# Substitutions at a nanobody interface with a cytochrome c domain-containing protein

The starting design is a 125-residue nanobody that sets its CDR2 and CDR3 loops against the strands of a cytochrome c domain-containing protein. All structures and outcomes here are computational predictions, with no experimental check.

Target: MQLPAEAVAATVLIEVVRISALPTRRGVPYPGPVVAHWAGSEADAALVLIESLPGSEQHRCGFSPGWSIRAYGDSLDLALFEAAFCFTCHEVRMQGPAVPPALATQFFDPGALSAQTLLSLFRKAAP

Starting nanobody: EVQLVESGGGLVEAGGSLRLSCVASGLTSSLGVMAWFRQVPGQEREFVSHILWDYGRTYYADSVKGRFTISRDNAKNAMYLQMNELKPDDTAVYYCAAGRLDVITVGGPEDFDFWGQGTQVTVSS

Predicted structure:
Amino acid sequence: MQLPAEAVAATVLIEVVRISALPTRRGVPYPGPVVAHWAGSEADAALVLIESLPGSEQHRCGFSPGWSIRAYGDSLDLALFEAAFCFTCHEVRMQGPAVPPALATQFFDPGALSAQTLLSLFRKAAP
Amino acid sequence: EVQLVESGGGLVEAGGSLRLSCVASGLTSSLGVMAWFRQVPGQEREFVSHILWDYGRTYYADSVKGRFTISRDNAKNAMYLQMNELKPDDTAVYYCAAGRLDVITVGGPEDFDFWGQGTQVTVSS
Repeated sequence: MQLPAEAVAATVLIEVVRISALPTRRGVPYPGPVVAHWAGSEADAALVLIESLPGSEQHRCGFSPGWSIRAYGDSLDLALFEAAFCFTCHEVRMQGPAVPPALATQFFDPGALSAQTLLSLFRKAAP
Repeated sequence: EVQLVESGGGLVEAGGSLRLSCVASGLTSSLGVMAWFRQVPGQEREFVSHILWDYGRTYYADSVKGRFTISRDNAKNAMYLQMNELKPDDTAVYYCAAGRLDVITVGGPEDFDFWGQGTQVTVSS
């Protein structure tokens, strides 16, 4: 999976959201409680893990994301990007000022160890 | 060794206000994350609020949003909890906690390394 390289390098804080609903319009953050935050080496490790997700073919499914991450740089007013993960649909949708259109929708292999590891991190954040 | 000392607890009538303080001492580095938890006897500790020390970013349990405000005074290494519109259900021992910024589960007491002794808040009807 590809993340916006400059945004990844600029990230100092990640918020983990347990998504409660789809956003009311495009560009609005996914609603739900922030259930964890990752910083320093843990933020770096999480981004490396996400980038290691193997790509897969598009899967027809109603996008129903369970978790998102919001990545922040030096300014905490606006996320550099938000990535919403649908493990049922094997789909990630990204939005934010750092996200080029080509990276906005990507599909991953849910059977891969990296995908199972990521799901475990999300479930640990929201027991 | 880091030590956390809470103060400001007491008895207050429903609808009233209270301000809790937590002063940190014995610091060798930045605080990372500081939090308020509360506990009613026979129940697990409940998350109230936390603040990311260096960033000033705040988080609240749904049960206290709009009524409680967490803040910090970086010069004094002090954290505050302004509690407004207090309800009998807010009656508990309130604990100050501190932990590292690396990975914090919001509402997870397991991630906090240092704890205060607690201060009793009692809200009468």

Numbering is sequential along each chain, and residues belong to the binder unless labelled as the target's.

In CDR2, Arg57 forms a salt bridge with target Glu15, Tyr59 hydrogen bonds to the same glutamate, and His50 hydrogen bonds to target His37. In CDR3, Asp102, Ile104 and Val106 pair backbone to backbone with target Ala39, His37 and Val35, respectively.

## 1. Tyr55 to His, Arg57 to Gly, Leu101 to Tyr

Tyr55 rests on target Val12 and Leu76, Arg57 engages target Glu15, Tyr72 and Leu76, and Leu101 meets target Ala39. This mutant's predicted binding is weaker than the starting design's. It has no reliable placement, plausibly in part because glycine cannot supply the salt bridge.

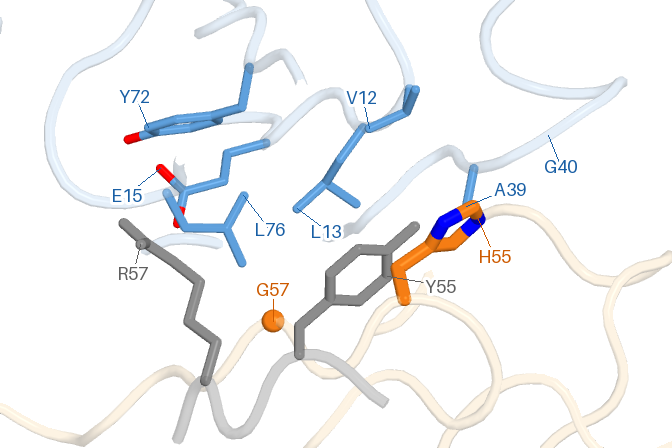
Arg57 to Gly and Tyr55 to His near target Val12, Glu15 and Leu76, with old side chains gray, new ones orange and target residues blue. Here and below, any dashes link polar atoms that lie close in one sampled model; only those that persist from model to model count as bonds in the text.

## 2. Tyr55 to Trp, Ile104 to Val, Thr105 to Gln

Tyr55 lies against target Val12 and Leu76, Ile104 against target His37, and Thr105 against target Ala125. Under these substitutions, computed affinity moves sharply upward, and this mutant becomes the current lead.

Trp55 keeps target Leu76 and hydrogen bonds to the backbone of target Asp74. Val104 now touches target Lys124, while Gln105 stays on target Ala125. Backbone bonding to target His37 passes to Val103 and Leu101, and Leu101 also reaches target Leu13. Both the indole's bond and the reseated CDR3 may contribute.

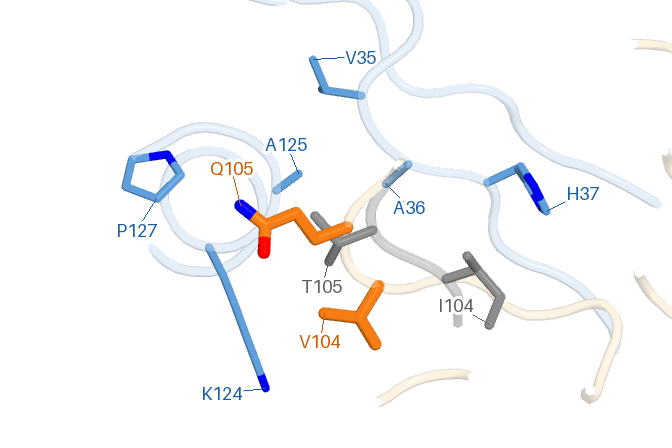
Thr105 to Gln and Ile104 to Val near target His37, Lys124 and Ala125.

## 3. Val33 to Asp, Asp102 to Ile, Gln105 to Thr

Val33, in CDR1, grazes target His37, Asp102 bonds to the backbone of target Ala39, and Gln105 meets target Ala125. The predicted outcome for target engagement is a large loss. No convincing complex emerges; isoleucine's lack of a side-chain hydrogen bond is one possible cause.

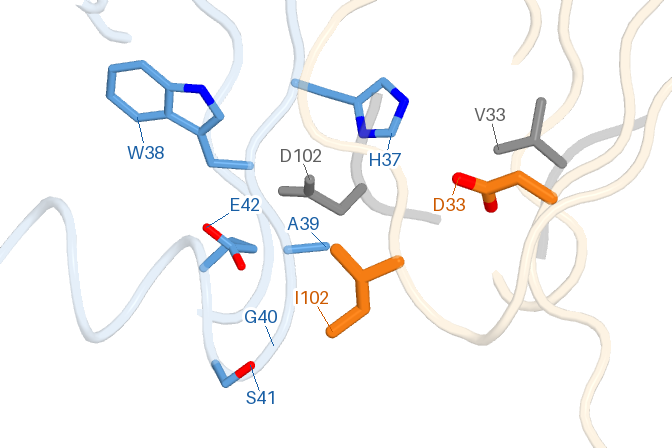
Asp102 to Ile and Val33 to Asp near target His37, Ala39 and Glu42.

## 4. Leu52 to Ile, Arg57 to Lys, Arg100 to His

Leu52 leans on target His37, while Arg57 and Arg100 form salt bridges with target Glu15 and Glu42, respectively. These substitutions are expected to render the binder far less potent than the current lead.

Ile52 adds contact with target Leu13. Lys57 keeps its salt bridge but drops the hydrogen bonds to target Tyr72 and Leu76, and His100 finds no steady partner. Trp55 and Leu101 lose hydrogen bonds too. Charge alone may not replace arginine's branched set of donors.

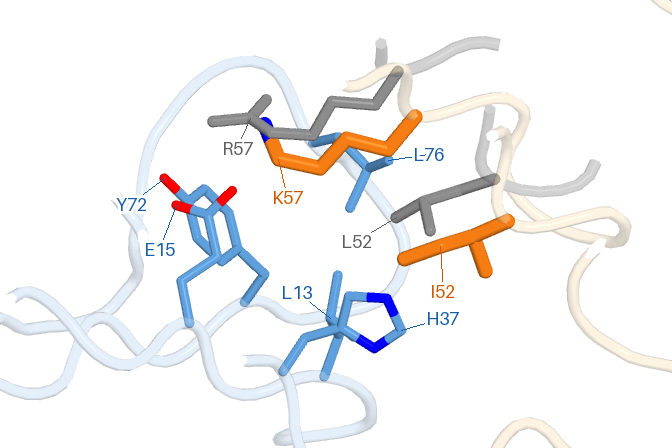
Arg57 to Lys and Leu52 to Ile near target Glu15, His37 and Tyr72.

## 5. Leu52 to Tyr, Arg57 to Tyr, Leu101 to Ile

Leu52 contacts target His37, Arg57 pairs with target Glu15, and Leu101 spans target Leu13 and Ala39. Together the substitutions yield a much looser modelled binder. Its position is uncertain, though losing the charge opposite the glutamate probably hurts.

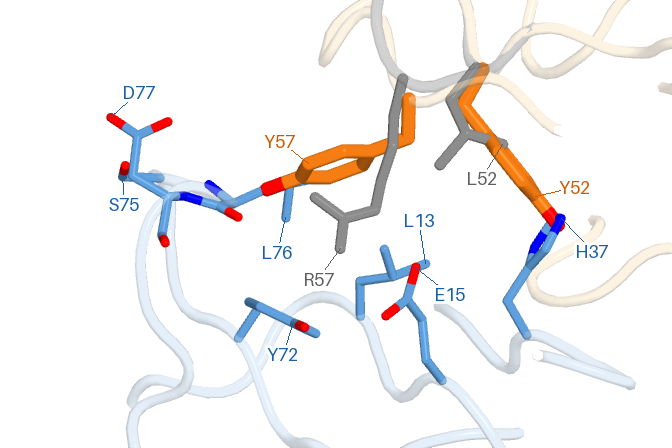
Arg57 to Tyr and Leu52 to Tyr, overlaid on the lead's pose near target Glu15 and His37.

## 6. Arg57 to Leu, Val104 to Leu, Gln105 to Phe

Arg57 bonds to target Glu15 and Tyr72, while Val104 and Gln105 touch the target helix at Lys124 and Ala125. With these substitutions in place, predicted affinity is much lower. No dependable pose results. Leucine cannot reproduce arginine's polar bonds, and the bulkier CDR3 pair might crowd the helix.

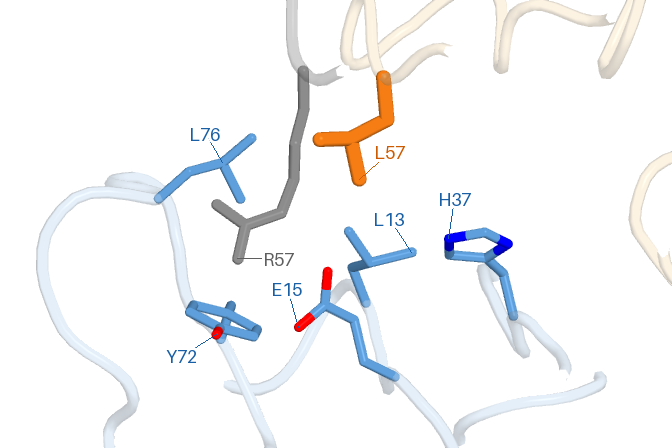
Arg57 to Leu near target Glu15, Tyr72 and Leu76.

## 7. Val33 to Pro, Leu101 to Ile, Val103 to Ile

Val33 brushes target His37, to which Leu101 and Val103 both bond through their backbones. This mutant's computed binding is far weaker than the current lead's. Its contacts are unresolved, but proline or the altered side-chain shapes could distort the loops.

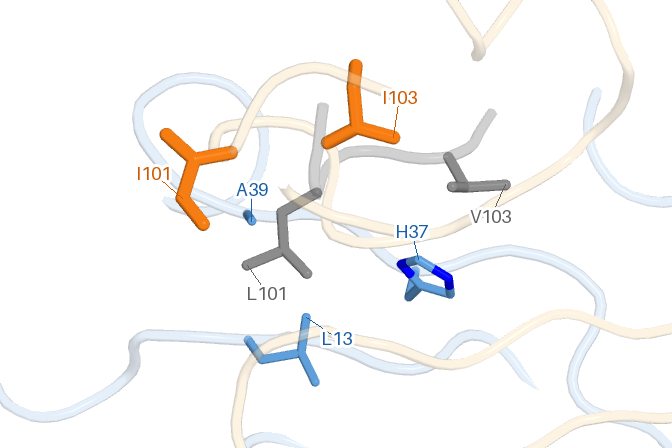
Leu101 to Ile and Val103 to Ile, overlaid on the lead's pose near target Leu13, His37 and Ala39.

## 8. Arg57 to Ser, Tyr59 to Leu, Leu101 to Tyr

Arg57 and Tyr59 both hold target Glu15, and Leu101 covers target Leu13 and Ala39. Under these substitutions, predicted affinity falls steeply. The nanobody finds no clear seat, perhaps because the glutamate loses both partners.

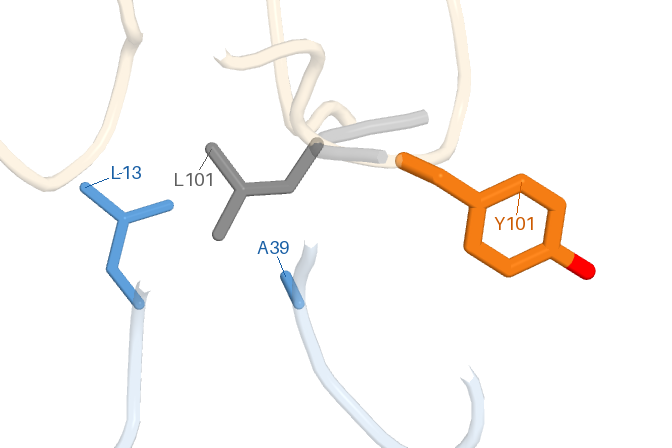
Leu101 to Tyr, overlaid on the lead's pose near target Leu13 and Ala39.

## 9. Leu52 to Ser, Tyr59 to Glu, Arg100 to Gly

Leu52 touches target His37, Tyr59 bonds to target Glu15, and Arg100 pairs with target Glu42. The modelled result is a heavy loss of binding, without a trustworthy pose. Adding an acid while removing a base probably suits this glutamate-bearing surface poorly.

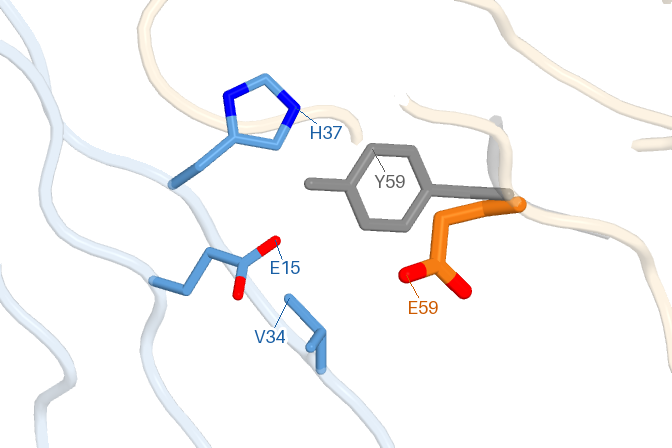
Tyr59 to Glu, overlaid on the lead's pose near target Glu15, Val34 and His37.

## 10. Tyr59 to Lys, Leu101 to Lys, Asp102 to Ser

Tyr59 lies on target Val34 and His37, Leu101 on target Leu13, and Asp102 bonds to target Ala39. The changes are predicted to leave the binder far less potent. Its placement is unclear, but lysines may be poor substitutes where a ring and a hydrophobic chain supplied packing.

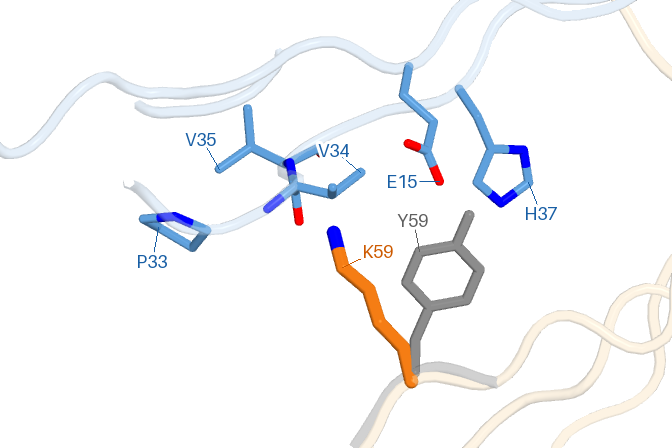
Tyr59 to Lys, overlaid on the lead's pose near target Glu15, Val34 and His37.

## 11. Trp55 to Tyr, Asp102 to Ile

Trp55 and Asp102 hydrogen bond to the target backbone at Asp74 and Ala39, respectively. This pair yields a much looser predicted binder.

Tyr55 retains only target Leu76. Ile102 touches target Glu42 and bonds to target Ala39 through its backbone instead, while Leu101 and Val103 lose their bonds to target His37. This partly resembles the starting arrangement, suggesting that one or both replaced side chains support the lead's fit.

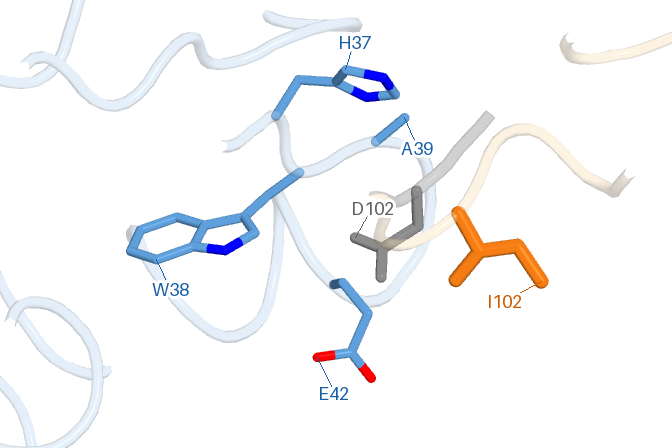
Asp102 to Ile near target Trp38, Ala39 and Glu42.

## 12. Leu52 to Phe, Arg57 to Ile, Tyr59 to Asp

Leu52 sits against target His37, and Arg57 and Tyr59 share target Glu15. Once these substitutions are in, computed affinity is far lower. No settled complex appears, possibly because the glutamate would face another acid with no countercharge.

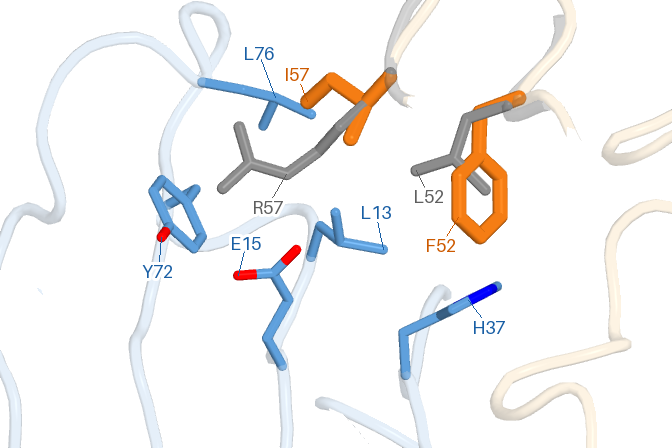
Arg57 to Ile and Leu52 to Phe, overlaid on the lead's pose near target Glu15 and His37.

## 13. Val33 to Leu, Arg57 to Gln, Asp102 to Ile

Val33 skims target His37, Arg57 pairs with target Glu15, and Asp102 bonds to target Ala39. Predicted binding for this mutant is much weaker than the current lead's. The geometry is uncertain, but removing both a salt bridge and a side-chain hydrogen bond is a plausible cause.

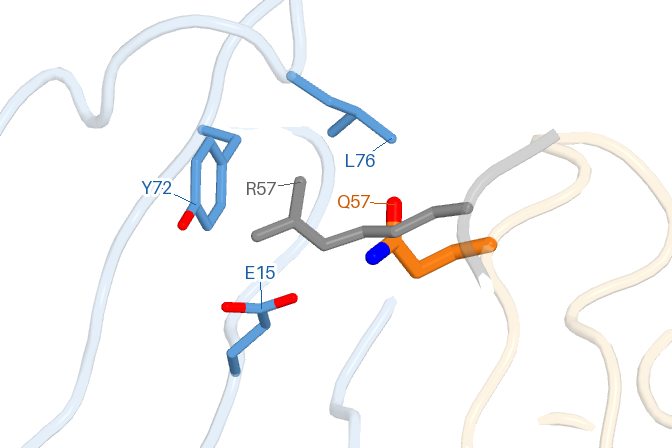
Arg57 to Gln near target Glu15, Tyr72 and Leu76.

## 14. Asp102 to Asn, Val106 to Ile

Asp102 bonds to target Ala39 but sits near the like-charged target Glu42, and Val106 rests on target Val35 and Ala36. Under this pair, modelled affinity moves upward, making this mutant the current lead.

Asn102 keeps the hydrogen bond and adds contact with target Trp38. Ile106 retains the backbone bond to target Val35 and extends to target Val34 and His37. Relieved repulsion, fuller packing or both could explain the gain.

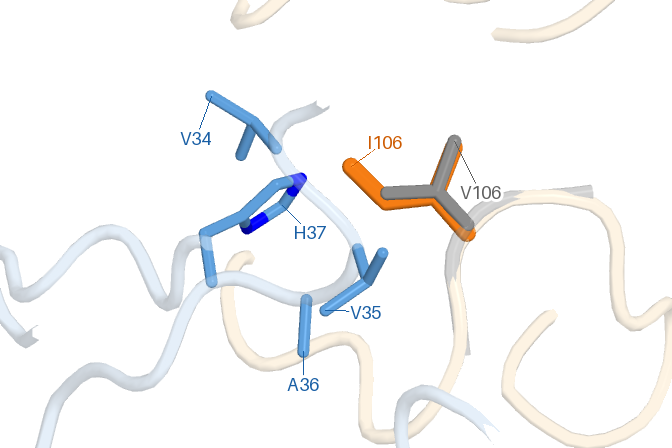
Val106 to Ile beside target Val34 through His37.

## 15. Trp55 to Phe, Arg57 to Lys, Ile106 to Val

Trp55 bonds to target Asp74, Arg57 to target Glu15 and Tyr72, and Ile106 covers target Val34 through His37. These substitutions are expected to make the binder far less potent than the current lead.

Phe55 touches target Val12 and Leu76 without a hydrogen bond. Lys57 keeps the salt bridge but loses target Tyr72, and Val106 reaches only target Val35 and Ala36. These losses probably add up.

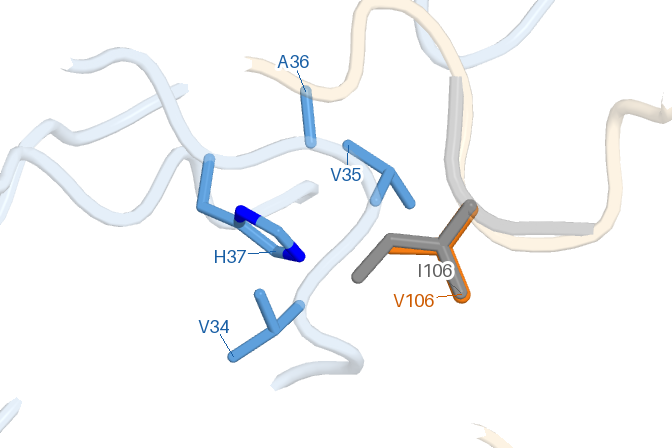
Ile106 to Val beside target Val34 through His37.

## 16. Tyr59 to Gln, Asn102 to Val

Tyr59 contacts target Glu15, Val34 and His37, and Asn102 contacts target Trp38, Ala39 and Glu42. The computed outcome is a large loss of binding, with no well-defined pose. Glutamine lacks the ring and valine lacks the amide, and either could matter.

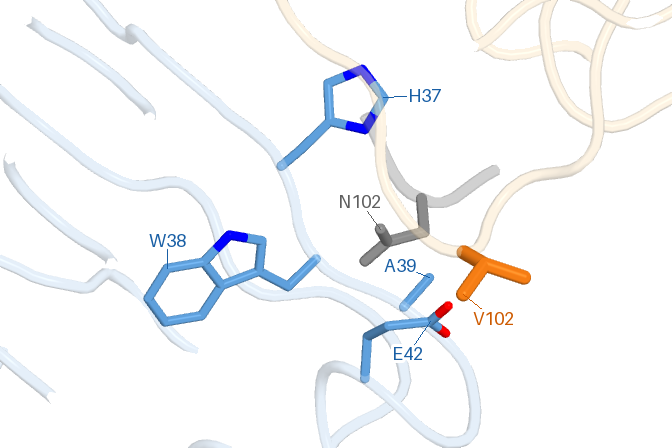
Asn102 to Val, overlaid on the lead's pose near target Trp38, Ala39 and Glu42.

## 17. Leu52 to Val, Ile106 to Val

Both original residues touch target His37, and Ile106 also spans target Val34 to Ala36. With both valines in place, predicted affinity is lower. Val52 hardly reaches the histidine, and Val106 retreats to target Val35 and Ala36, so the shorter chains probably underfill this patch.

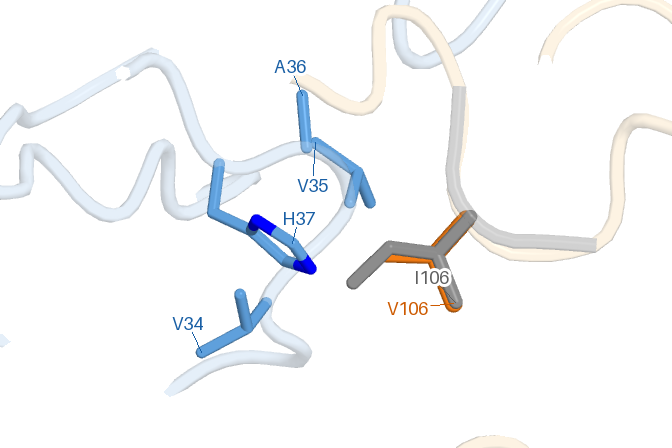
Ile106 to Val near target Val34, Val35, Ala36 and His37.

## The resulting design and what this target wants

Mutant 14 is the best overall, with far stronger predicted binding than the start and a confidently modelled interface. It carries Tyr55 to Trp, Asp102 to Asn, Ile104 to Val, Thr105 to Gln and Val106 to Ile.

Final nanobody: EVQLVESGGGLVEAGGSLRLSCVASGLTSSLGVMAWFRQVPGQEREFVSHILWDWGRTYYADSVKGRFTISRDNAKNAMYLQMNELKPDDTAVYYCAAGRLNVVQIGGPEDFDFWGQGTQVTVSS

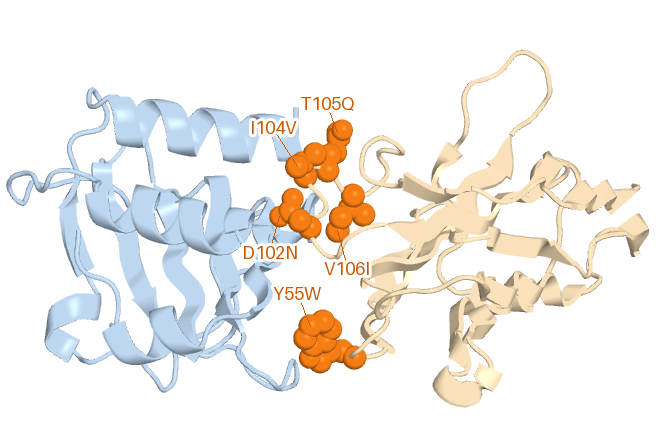
The final complex, with the target pale blue, the binder pale orange and side chains that differ from the start as orange spheres.

Every mutant combines substitutions, so single-position preferences are inferences. In CDR2, the predictions favor Arg57 and Tyr59 around target Glu15, His50 and Leu52 against target His37, and tryptophan at 55 for both packing and hydrogen bonding.

In CDR3, they favor backbone pairing with target Val35 and His37, supported by hydrophobic Leu101, Val103 and Ile106, with Val104 and Gln105 retained in the loop. Near target Glu42, they favor positive Arg100 and a neutral, hydrogen-bonding side chain at 102.

The predictions argue against replacing Arg57, even with lysine, and against acids facing target Glu15, hydrophobic residues at 102, and shorter side chains at 52 and 106.